A phenylalanine lay at the heart of the binding site, on a helical surface where aromatic and aliphatic side chains were bordered by charged ones. It belonged to the target, a DUF309 domain-containing protein from Chryseomicrobium, which was paired with a minibinder of 73 residues. All structures and binding outcomes described here were computed, and none was measured.

Target sequence: MHLAKRPEFREFLYNFYVTKDYFECHEVLEDLWKEIAPRDKQHLVVGFVLLSTGLYHWRRENFAGAKRSLEKAQTLFVMNQQELEKLLNFTKLVEDVELRISLIEELKAYQPMTFQFHEQELTDYVATFPQSSVVEDSIVNRHLLRDRSEVVEARLKALAKRNKH

Starting binder sequence: MTEEEAIEFLKEIYELFTNGEMSSEEAIELAKKIFREARKEYKASGGSSDGYSKEAIDEMVDFIFELWDKIVQ

A model of the two together, with the target as the first chain:
């Protein structure tokens, strides 16, 4: 599978490097996983999902959750070494994750992470990223109450399913 | 939806999922809908104490990640 050519993987990289919105990373990678390798729980994309999850937990100082997620990510990266070596510096990836697990065990502050790609197209793509960014807040009229019917409908659907024959 | 109502709704989703009455995919999609609405209100409020707390938003994300972890185990 050619991850370097996937727009979903490139969108993941933008969020991972620039916005640091690890929930969005999780969303985009999950969509990619469902398309290219549904139900393959050991796919390398799942490794990147768990890496994002781990960094999210670490930034919140959920050290236990961060450690669990990063250890699972590392296991998947090792299992997928052959494919990952085509994409990026695998040794650097493993060393960077191991370092972060050690830092988490010592309760050290969160550190973001980057990759060293072999593909020039990805190297060039990440080089276009701004050096700093802030997640842009959407300014919405605070005095307007939002219609919550969509959420209420979802709740009613969930309750109806409980009574399913 | 208030913060308390959203948390209660997430608990109901978790119960249905763990009881086998709701699929993992459906549970995640419902939890994400609740989270997206809560995050939108949190951002619109500027993080004020009158709306969703940051801690509640983070707990919703933890919940979604926990559901996802069960899918991939």
């Amino acid at each position: 599978m050619h991850l370097a050519k996937r727009p979903e993987f490139r969108e993941f990289l933008y969020n991972f490097y620039v916005t640091k919105d690890y929930f969005e990373c999780h969303e985009v990678l999950e969509d990619l996983w469902k398309e290219i390798a549904p139900r393959d729980k050991q796919h390398l994309v799942v490794g990147f999902v768990l890496l994002s999850t781990g960094l999210y937990h670490w930034r919140r100082e959920n050290f236990a959750g961060a450690k669990r997620s990063l250890e699972k990510a590392q296991t998947l990266f090792v299992m997928n070494q052959q494919e990952l070596e085509k994409l990026l510096n695998f040794t650097k990836l493993v060393e960077d994750v191991e370092l972060r697990i050690s830092l988490i065990e010592e309760l050290k502050a969160y550190q973001p992470m980057t990759f060293q790609f072999h593909e020039q197209e990805l190297t060039d793509y990440v080089a276009t990223f701004p050096q700093s960014s802030v997640v842009e807040d959407s300014i919405v009229n605070r005095h307007l109450l939002r219609d919550r019917s969509e959420v209420v409908e979802a709740r009613l659907k969930a309750l109806a399913k409980r009574n399913k024959h | 939806m208030t913060e308390e109502e959203a948390i209660e709704f997430l608990k109901e989703i978790y119960e249905l999922f763990t009881n086998g009455e709701m699929s993992s995919e459906e549970a995640i999609e419902l939890a994400k809908k609740i989270f997206r609405e809560a995050r939108k209100e949190y951002k619109a409020s500027g993080g004020s104490s009158d709306g969703y707390s940051k801690e509640a938003i983070d707990e919703m994300v933890d919940f979604i990640f926990e559901l996802w972890d069960k899918i991939v185990q």

That phenylalanine, Phe23, met Phe35 from the binder's second helix and Val61, Ile64 and Phe65 from its third. Farther along the third helix, Trp68 lay against target Trp33 and its neighbours, while salt bridges ringed the site. Each trial mutated the best design so far, and a mutation was carried forward only if it improved predicted binding.

## Trial 1: Trp68Val

Following Trp68Val, the target was predicted to be bound far worse than by the starting design. From the third helix, the tryptophan had packed against target His26, Glu30, Trp33, Val46 and Val49 and formed a hydrogen bond with Glu30. The valine variant could not be placed reliably on the target. A small, branched side chain probably could not span this pocket, and it had no counterpart to the indole NH.

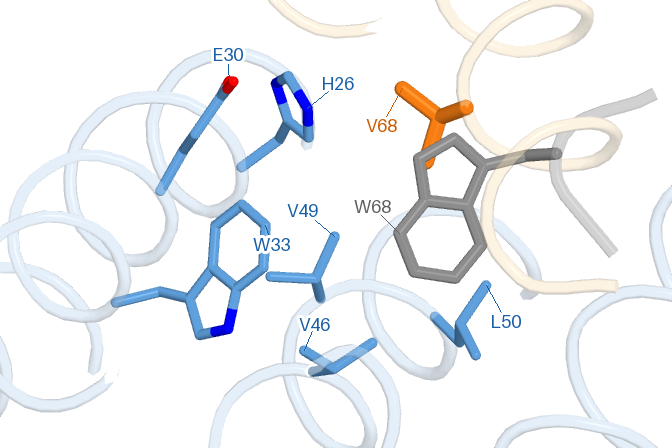
Trp68Val, with the old side chain in gray, the new one in orange, and target His26, Glu30, Trp33, Val46, Val49 and Leu50 in blue. These views use one predicted model apiece and draw its polar contacts as dashes; the text goes by what most predictions agree on, which may be fewer bonds.

## Trial 2: Val61Ile

The binder was modified through Val61Ile, and its predicted affinity held steady. Although the binder shifted on the target, this third-helix position still rested against target Phe23 and Tyr56. The aromatic patch apparently accepted an extra carbon without rewarding it.

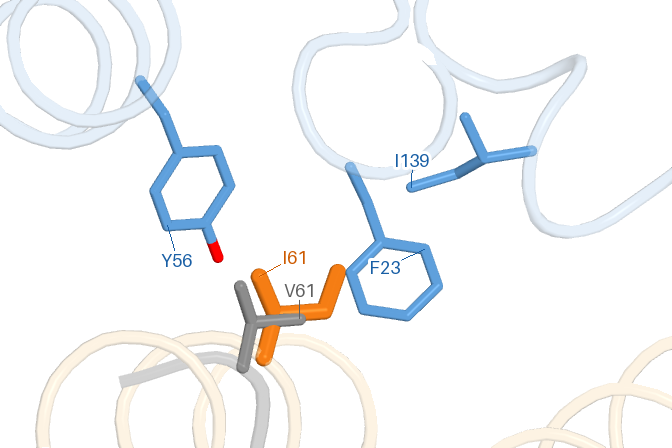
Val61Ile beside target Phe23, Tyr56 and Ile139.

## Trial 3: Glu25Asp

What Glu25Asp did to modelled binding was essentially nothing. Neither acid made a lasting contact with the target from this position in the second helix. A change of pose brought binder Glu12 against target Leu159, with no evident benefit.

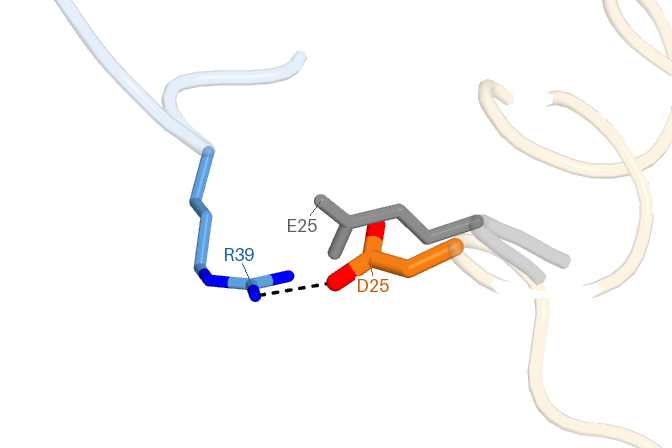
Glu25Asp near target Arg39, with the old binder laid onto the new pose.

## Trial 4: Lys32Gln

With Lys32Gln, predicted binding weakened. The lysine, in the second helix, had lain against target Glu27 and formed salt bridges with Glu27 and Glu30, whereas glutamine offered only a hydrogen bond to Glu30. As the binder moved, its Glu29 lost a salt bridge to target Lys34 and its Glu37 gained one to target Arg148. The likeliest cost was the loss of charge: a neutral amide can donate hydrogen bonds, but cannot offset neighbouring carboxylates as lysine can.

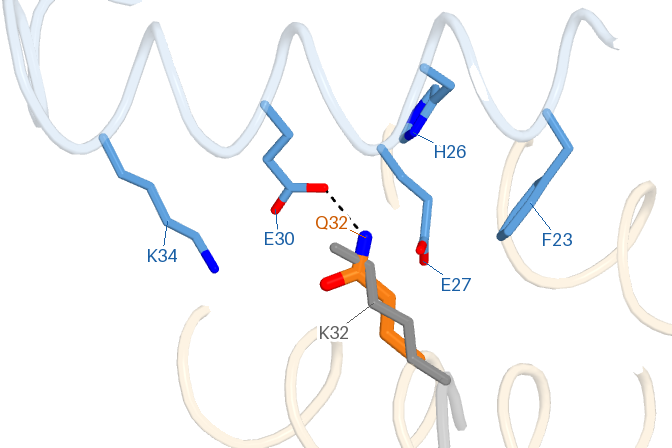
Lys32Gln among target Phe23, His26, Glu27, Glu30 and Lys34.

## Trial 5: Leu16Tyr

The computed affinity of the Leu16Tyr variant seemed about the same as that of the best design so far. Neither side chain engaged the target steadily from the first helix. Binder Phe65 gained contact with target His57 in the altered pose, but no advantage followed.

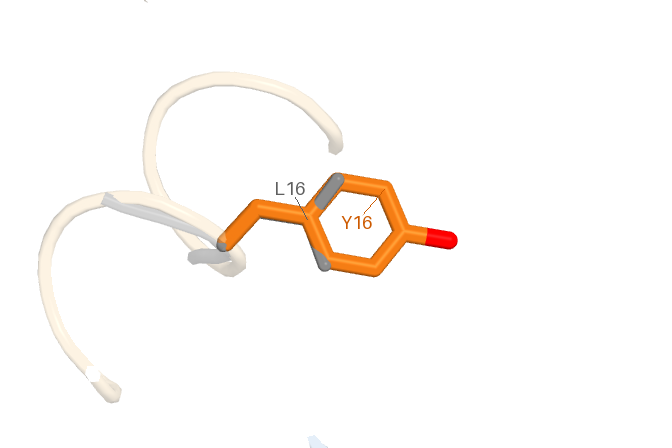
Leu16Tyr, with the old binder laid onto the new pose and no target residue close enough to draw.

## Trial 6: Lys40Ile

Following Lys40Ile, the target was expected to be bound about as well as before. Unlike Lys32 in the same helix, this lysine had no regular partner on the target, which may explain why its charge was dispensable. Isoleucine found no partner either.

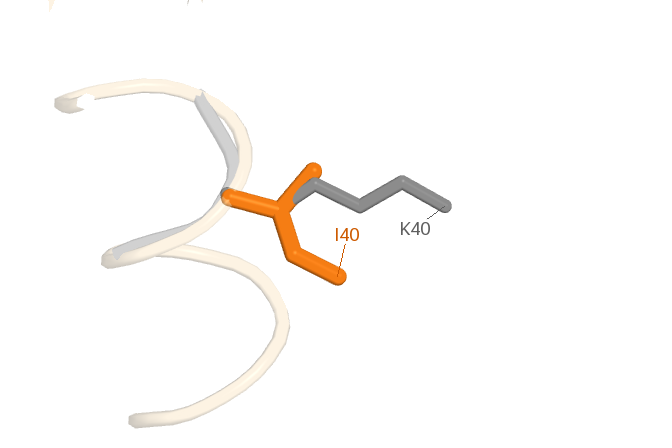
Lys40Ile, with the old binder overlaid on the new pose and no target residue nearby.

## Trial 7: Glu21Met

Glu21Met altered a loop of the binder, and predicted affinity stayed level. The glutamate had made no stable contact with the target, and the flexible, nonpolar methionine made none in its place.

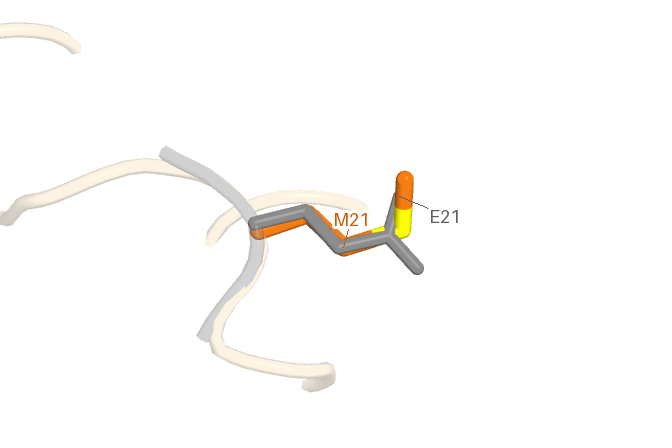
Glu21Met, with the old binder superimposed on the new pose and no target residue in range.

## Trial 8: Glu21Gln

The effect of Glu21Gln on computed binding was negligible. Glutamine removed the charge while preserving the shape, and it too lacked a consistent target contact. Together with methionine, it suggested that the interface depended little on this loop side chain.

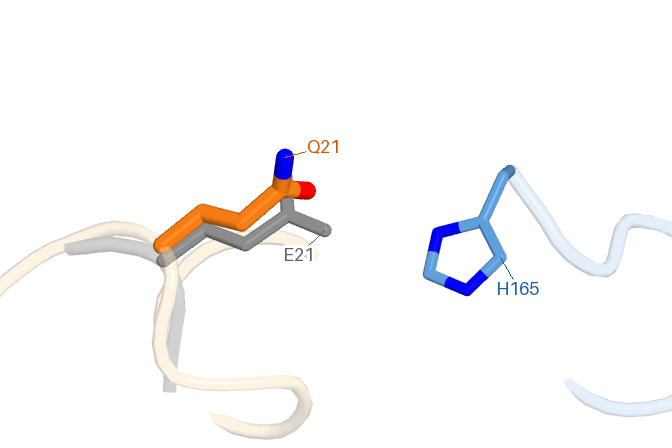
Glu21Gln with target His165.

## Trial 9: Trp68Ser

With Trp68Ser, modelled binding became weaker. The indole's packing between target His26, Trp33, Val46 and Val49 gave way to a complex with no dependable arrangement. Serine can donate a hydrogen bond, but it was probably too short to reach target Glu30 and would have left most of the pocket empty.

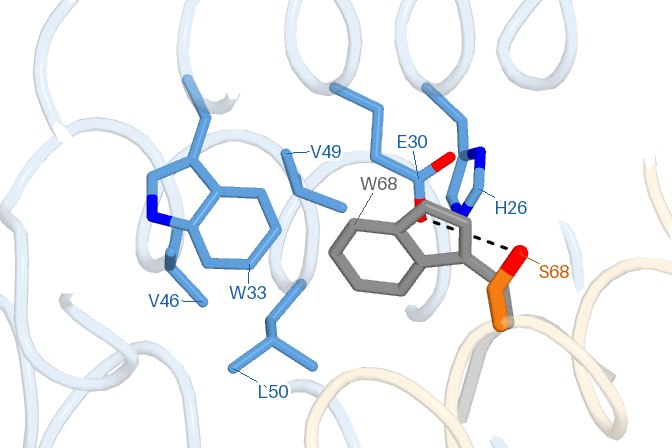
Trp68Ser amid target His26, Glu30, Trp33, Val46, Val49 and Leu50.

## Trial 10: Glu25Gln

The Glu25Gln variant appeared to match the best design so far in predicted affinity. Like glutamate and aspartate before it, glutamine formed no persistent contact with the target. Neither shortening nor neutralizing this second-helix side chain had made an appreciable difference.

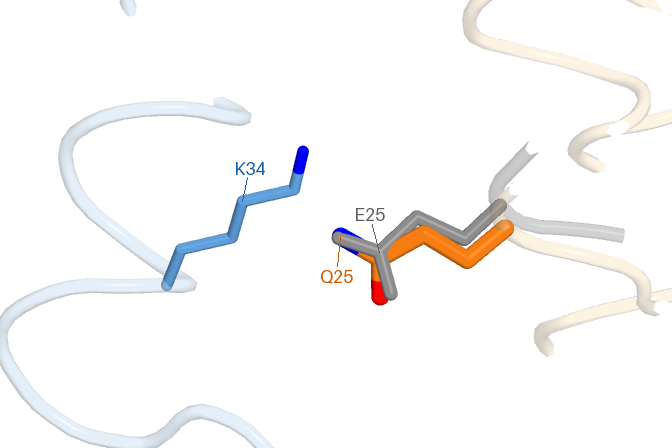
Glu25Gln near target Lys34.

## Trial 11: Met1Val

Following Met1Val, the target was predicted to be bound about as well as by the best design so far. The binder's first residue, previously without a settled partner, now lay against target Val151. Meanwhile, binder Glu29 lost its salt bridge to target Lys34, and binder Val72 parted from target Val46. The gain and losses may have cancelled, or each may have mattered little.

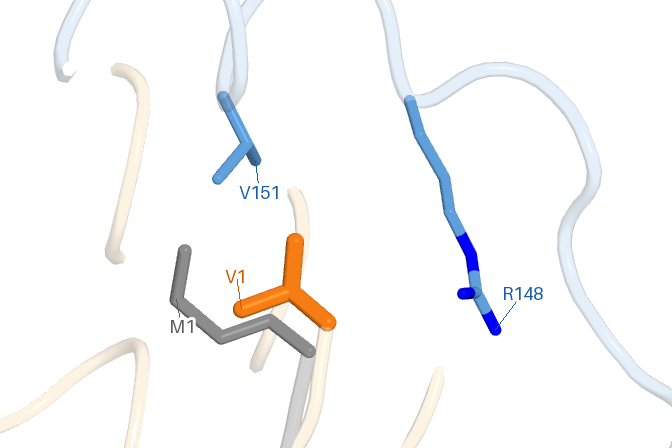
Met1Val beside target Arg148 and Val151.

## Trial 12: Glu12Asp

The binder was changed through Glu12Asp, and its computed affinity held steady. Glutamate had no sustained target contact from this first-helix position, and the shorter aspartate only grazed target Leu159. A carboxylate brushing a nonpolar side chain presumably had little to contribute.

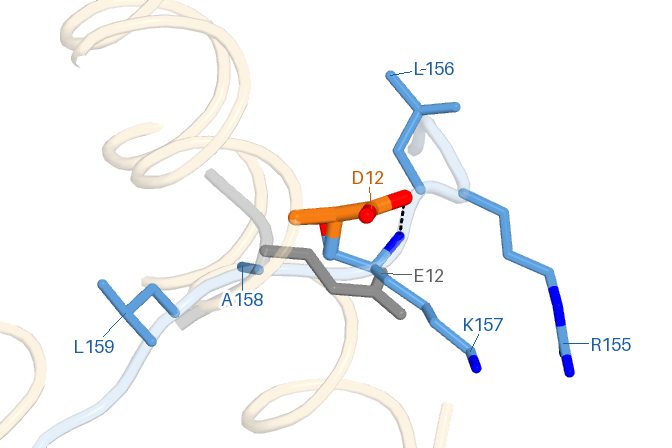
Glu12Asp beside the target segment from Arg155 to Leu159.

## Trial 13: Leu16Trp

Leu16Trp did essentially nothing to predicted binding. Where leucine had made no regular contact, tryptophan packed against Ala158, Leu159 and Arg162 near the target's C-terminus. Binder Met22 and a backbone hydrogen bond involving binder Glu21 also engaged Arg162, and binder Met1 met target Val152. These additions did not explain the unchanged outcome, showing that a larger modelled interface need not be a better one.

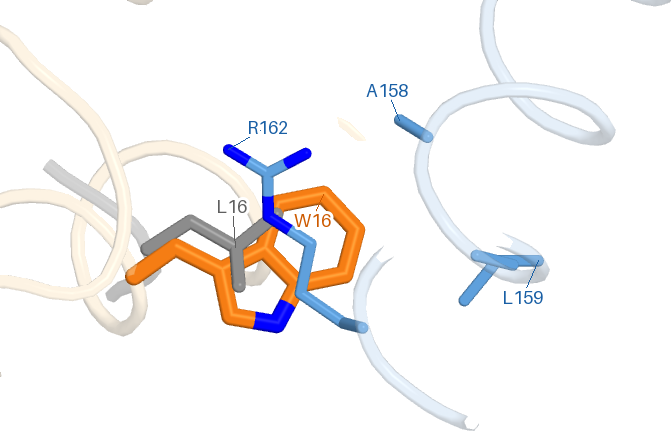
Leu16Trp against target Ala158, Leu159 and Arg162.

## Trial 14: Ser45Thr

With Ser45Thr, modelled binding stayed about the same. Neither hydroxyl-bearing side chain held a target contact from this part of the second helix. In the adjusted pose, binder Trp68 also reached target Leu50, without a discernible gain.

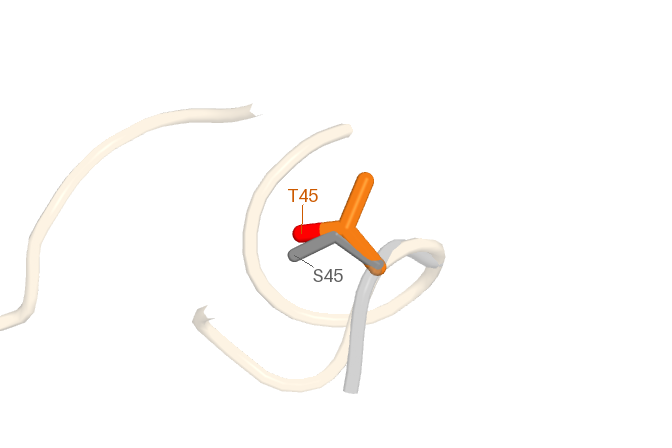
Ser45Thr, with the old binder laid onto the new pose and no target residue near enough to show.

## Trial 15: Trp68Leu

The predicted affinity of the Trp68Leu variant was lower than that of the best design so far. As with valine and serine, no trustworthy pose replaced the one in which the indole had lain against target His26 and Trp33. Hydrophobicity alone therefore seemed insufficient. The pocket probably favored the broad, flat ring, its hydrogen bond to target Glu30, or both, since every replacement removed these features together.

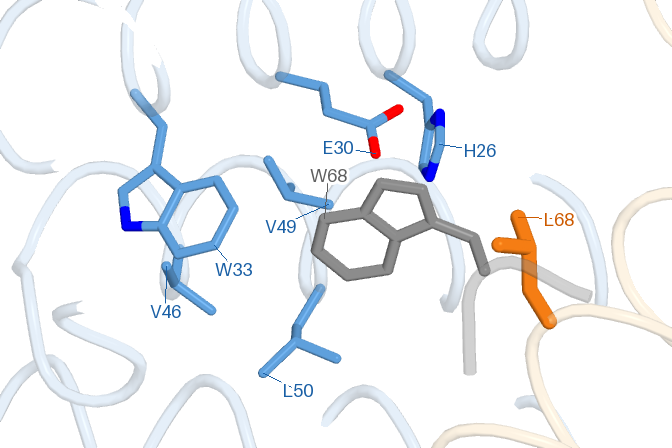
Trp68Leu among target His26, Glu30, Trp33, Val46, Val49 and Leu50.

## Trial 16: Asp58Phe

Following Asp58Phe, the target was expected to be bound worse than by the best design so far. The aspartate, in the third helix, had formed a hydrogen bond with target Tyr56 and a salt bridge with target Arg60. Phenylalanine kept neither, lying instead against target Asn141, Leu144 and Leu145 in a shifted pose, while binder Glu59 paired with target Arg155. The new contacts apparently did not compensate for leaving Tyr56 and Arg60.

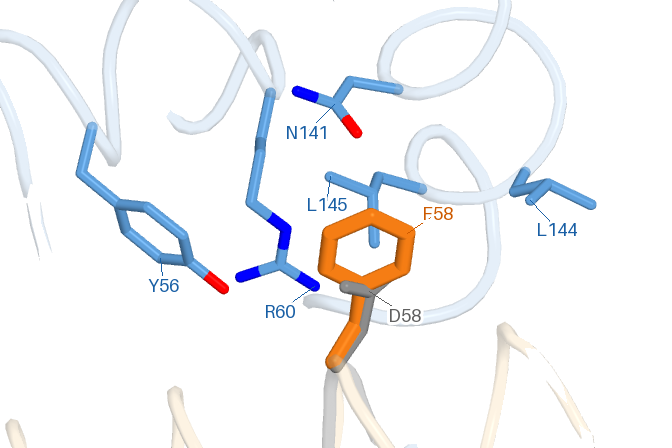
Asp58Phe with target Tyr56, Arg60, Asn141, Leu144 and Leu145, the old binder laid onto the new pose.

## Trial 17: Ala44Lys

Ala44Lys added a positive charge to the second helix, and predicted affinity remained about level. Despite its greater reach, lysine, like alanine, established no lasting target contact. The starting sequence was still the best design so far.

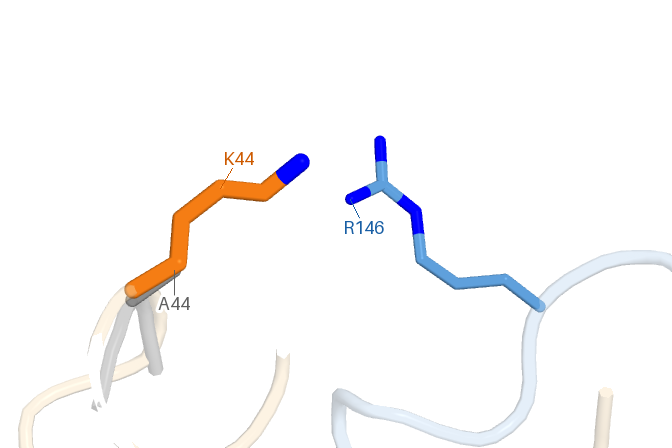
Ala44Lys near target Arg146, with the old binder overlaid on the new pose.

## Trial 18: Asp58His

What Asp58His did to predicted binding was improve it, and the mutation was carried forward. Histidine gave up the salt bridge to target Arg60 but still lay against that residue, and it made side-chain and backbone hydrogen bonds with target Tyr56. It also formed a hydrogen bond with target Asp137 and touched target Ile139. As the pose changed, binder Phe35 met Ile139, and binder Tyr42 and Lys54 met target Val140.

The comparison with phenylalanine suggested that a ring alone was not enough. Imidazole probably suited this partly polar surface because it combined a flat packing face with nitrogens capable of hydrogen bonding.

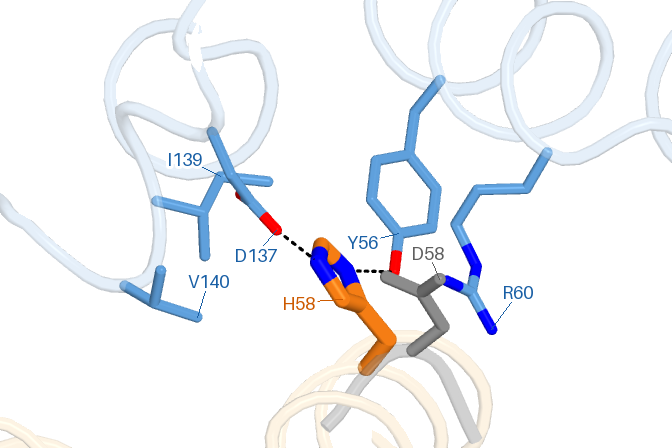
Asp58His among target Tyr56, Arg60, Asp137, Ile139 and Val140.

## Trial 19: Asp69Trp

With Asp69Trp, predicted binding improved over that of the Asp58His design, and this mutation was also kept. The third-helix aspartate had formed a salt bridge with target Lys72. Tryptophan instead packed against target Leu50, Arg68 and Lys72, and in the shifted pose binder Glu66 gained a salt bridge to Arg68. Arginine and lysine carry their charges on long hydrocarbon stems, which together with the leucine probably made a good seat for an indole. The new salt bridge may also have offset the lost one.

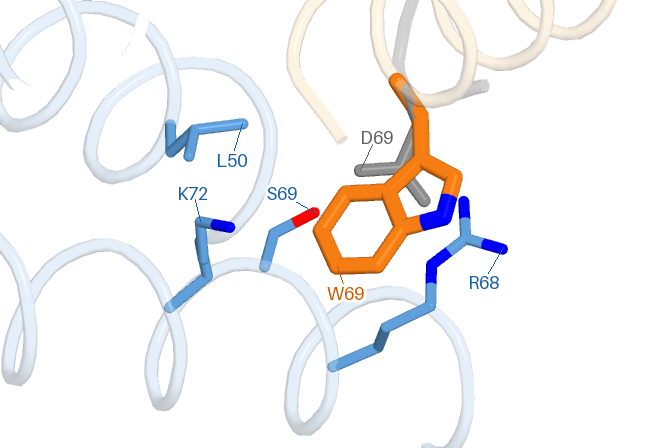
Asp69Trp with target Leu50, Arg68, Ser69 and Lys72, the old binder laid onto the new pose.

## The final design

The best design overall was Asp58His/Asp69Trp. It was predicted to bind far better than the starting design, and its interface was modelled with confidence.

Final binder sequence: MTEEEAIEFLKEIYELFTNGEMSSEEAIELAKKIFREARKEYKASGGSSDGYSKEAIHEMVDFIFELWWKIVQ

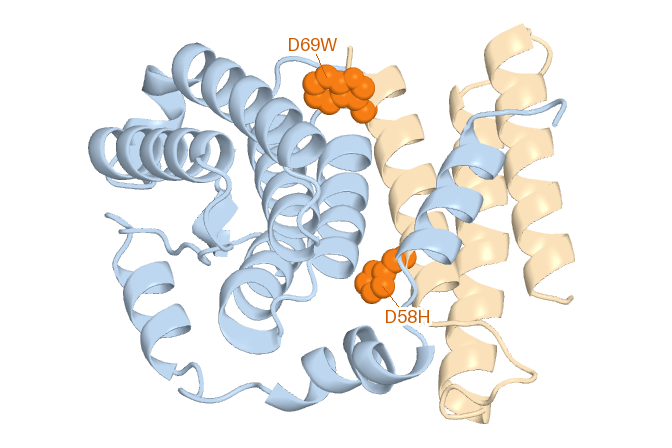
The whole final complex, with the target in pale blue, the binder in pale orange, and the Asp58His/Asp69Trp side chains as orange spheres.

In this complex, His58 retained a hydrogen bond to target Tyr56 and its packing against Arg60, but not its contacts with Asp137 and Ile139. The starting salt bridges of binder Glu29, Arg36 and Arg39 were also absent.

## What the predictions favored

The predictions favored a binder whose third helix carried most of the interface: tryptophan at 68 for the pocket around target His26, Glu30 and Trp33, another tryptophan at 69 for target Leu50, Arg68 and Lys72, and a hydrogen-bonding ring, histidine, at 58 for target Tyr56 and Arg60. In the second helix, they favored a positive charge at 32, opposite target Glu27 and Glu30.

Nonpolar binder residues covered target Phe23, with valine and isoleucine serving about equally at 61, while Phe35, Ile64 and Phe65 were retained untested. Mutations at binder positions 1, 12, 16, 21, 25, 40, 44 and 45 brought no predicted gain, even when they added contacts near the target's C-terminus. The changes to avoid were a smaller side chain at 68, a neutral amide at 32, and a ring without hydrogen-bonding groups at 58.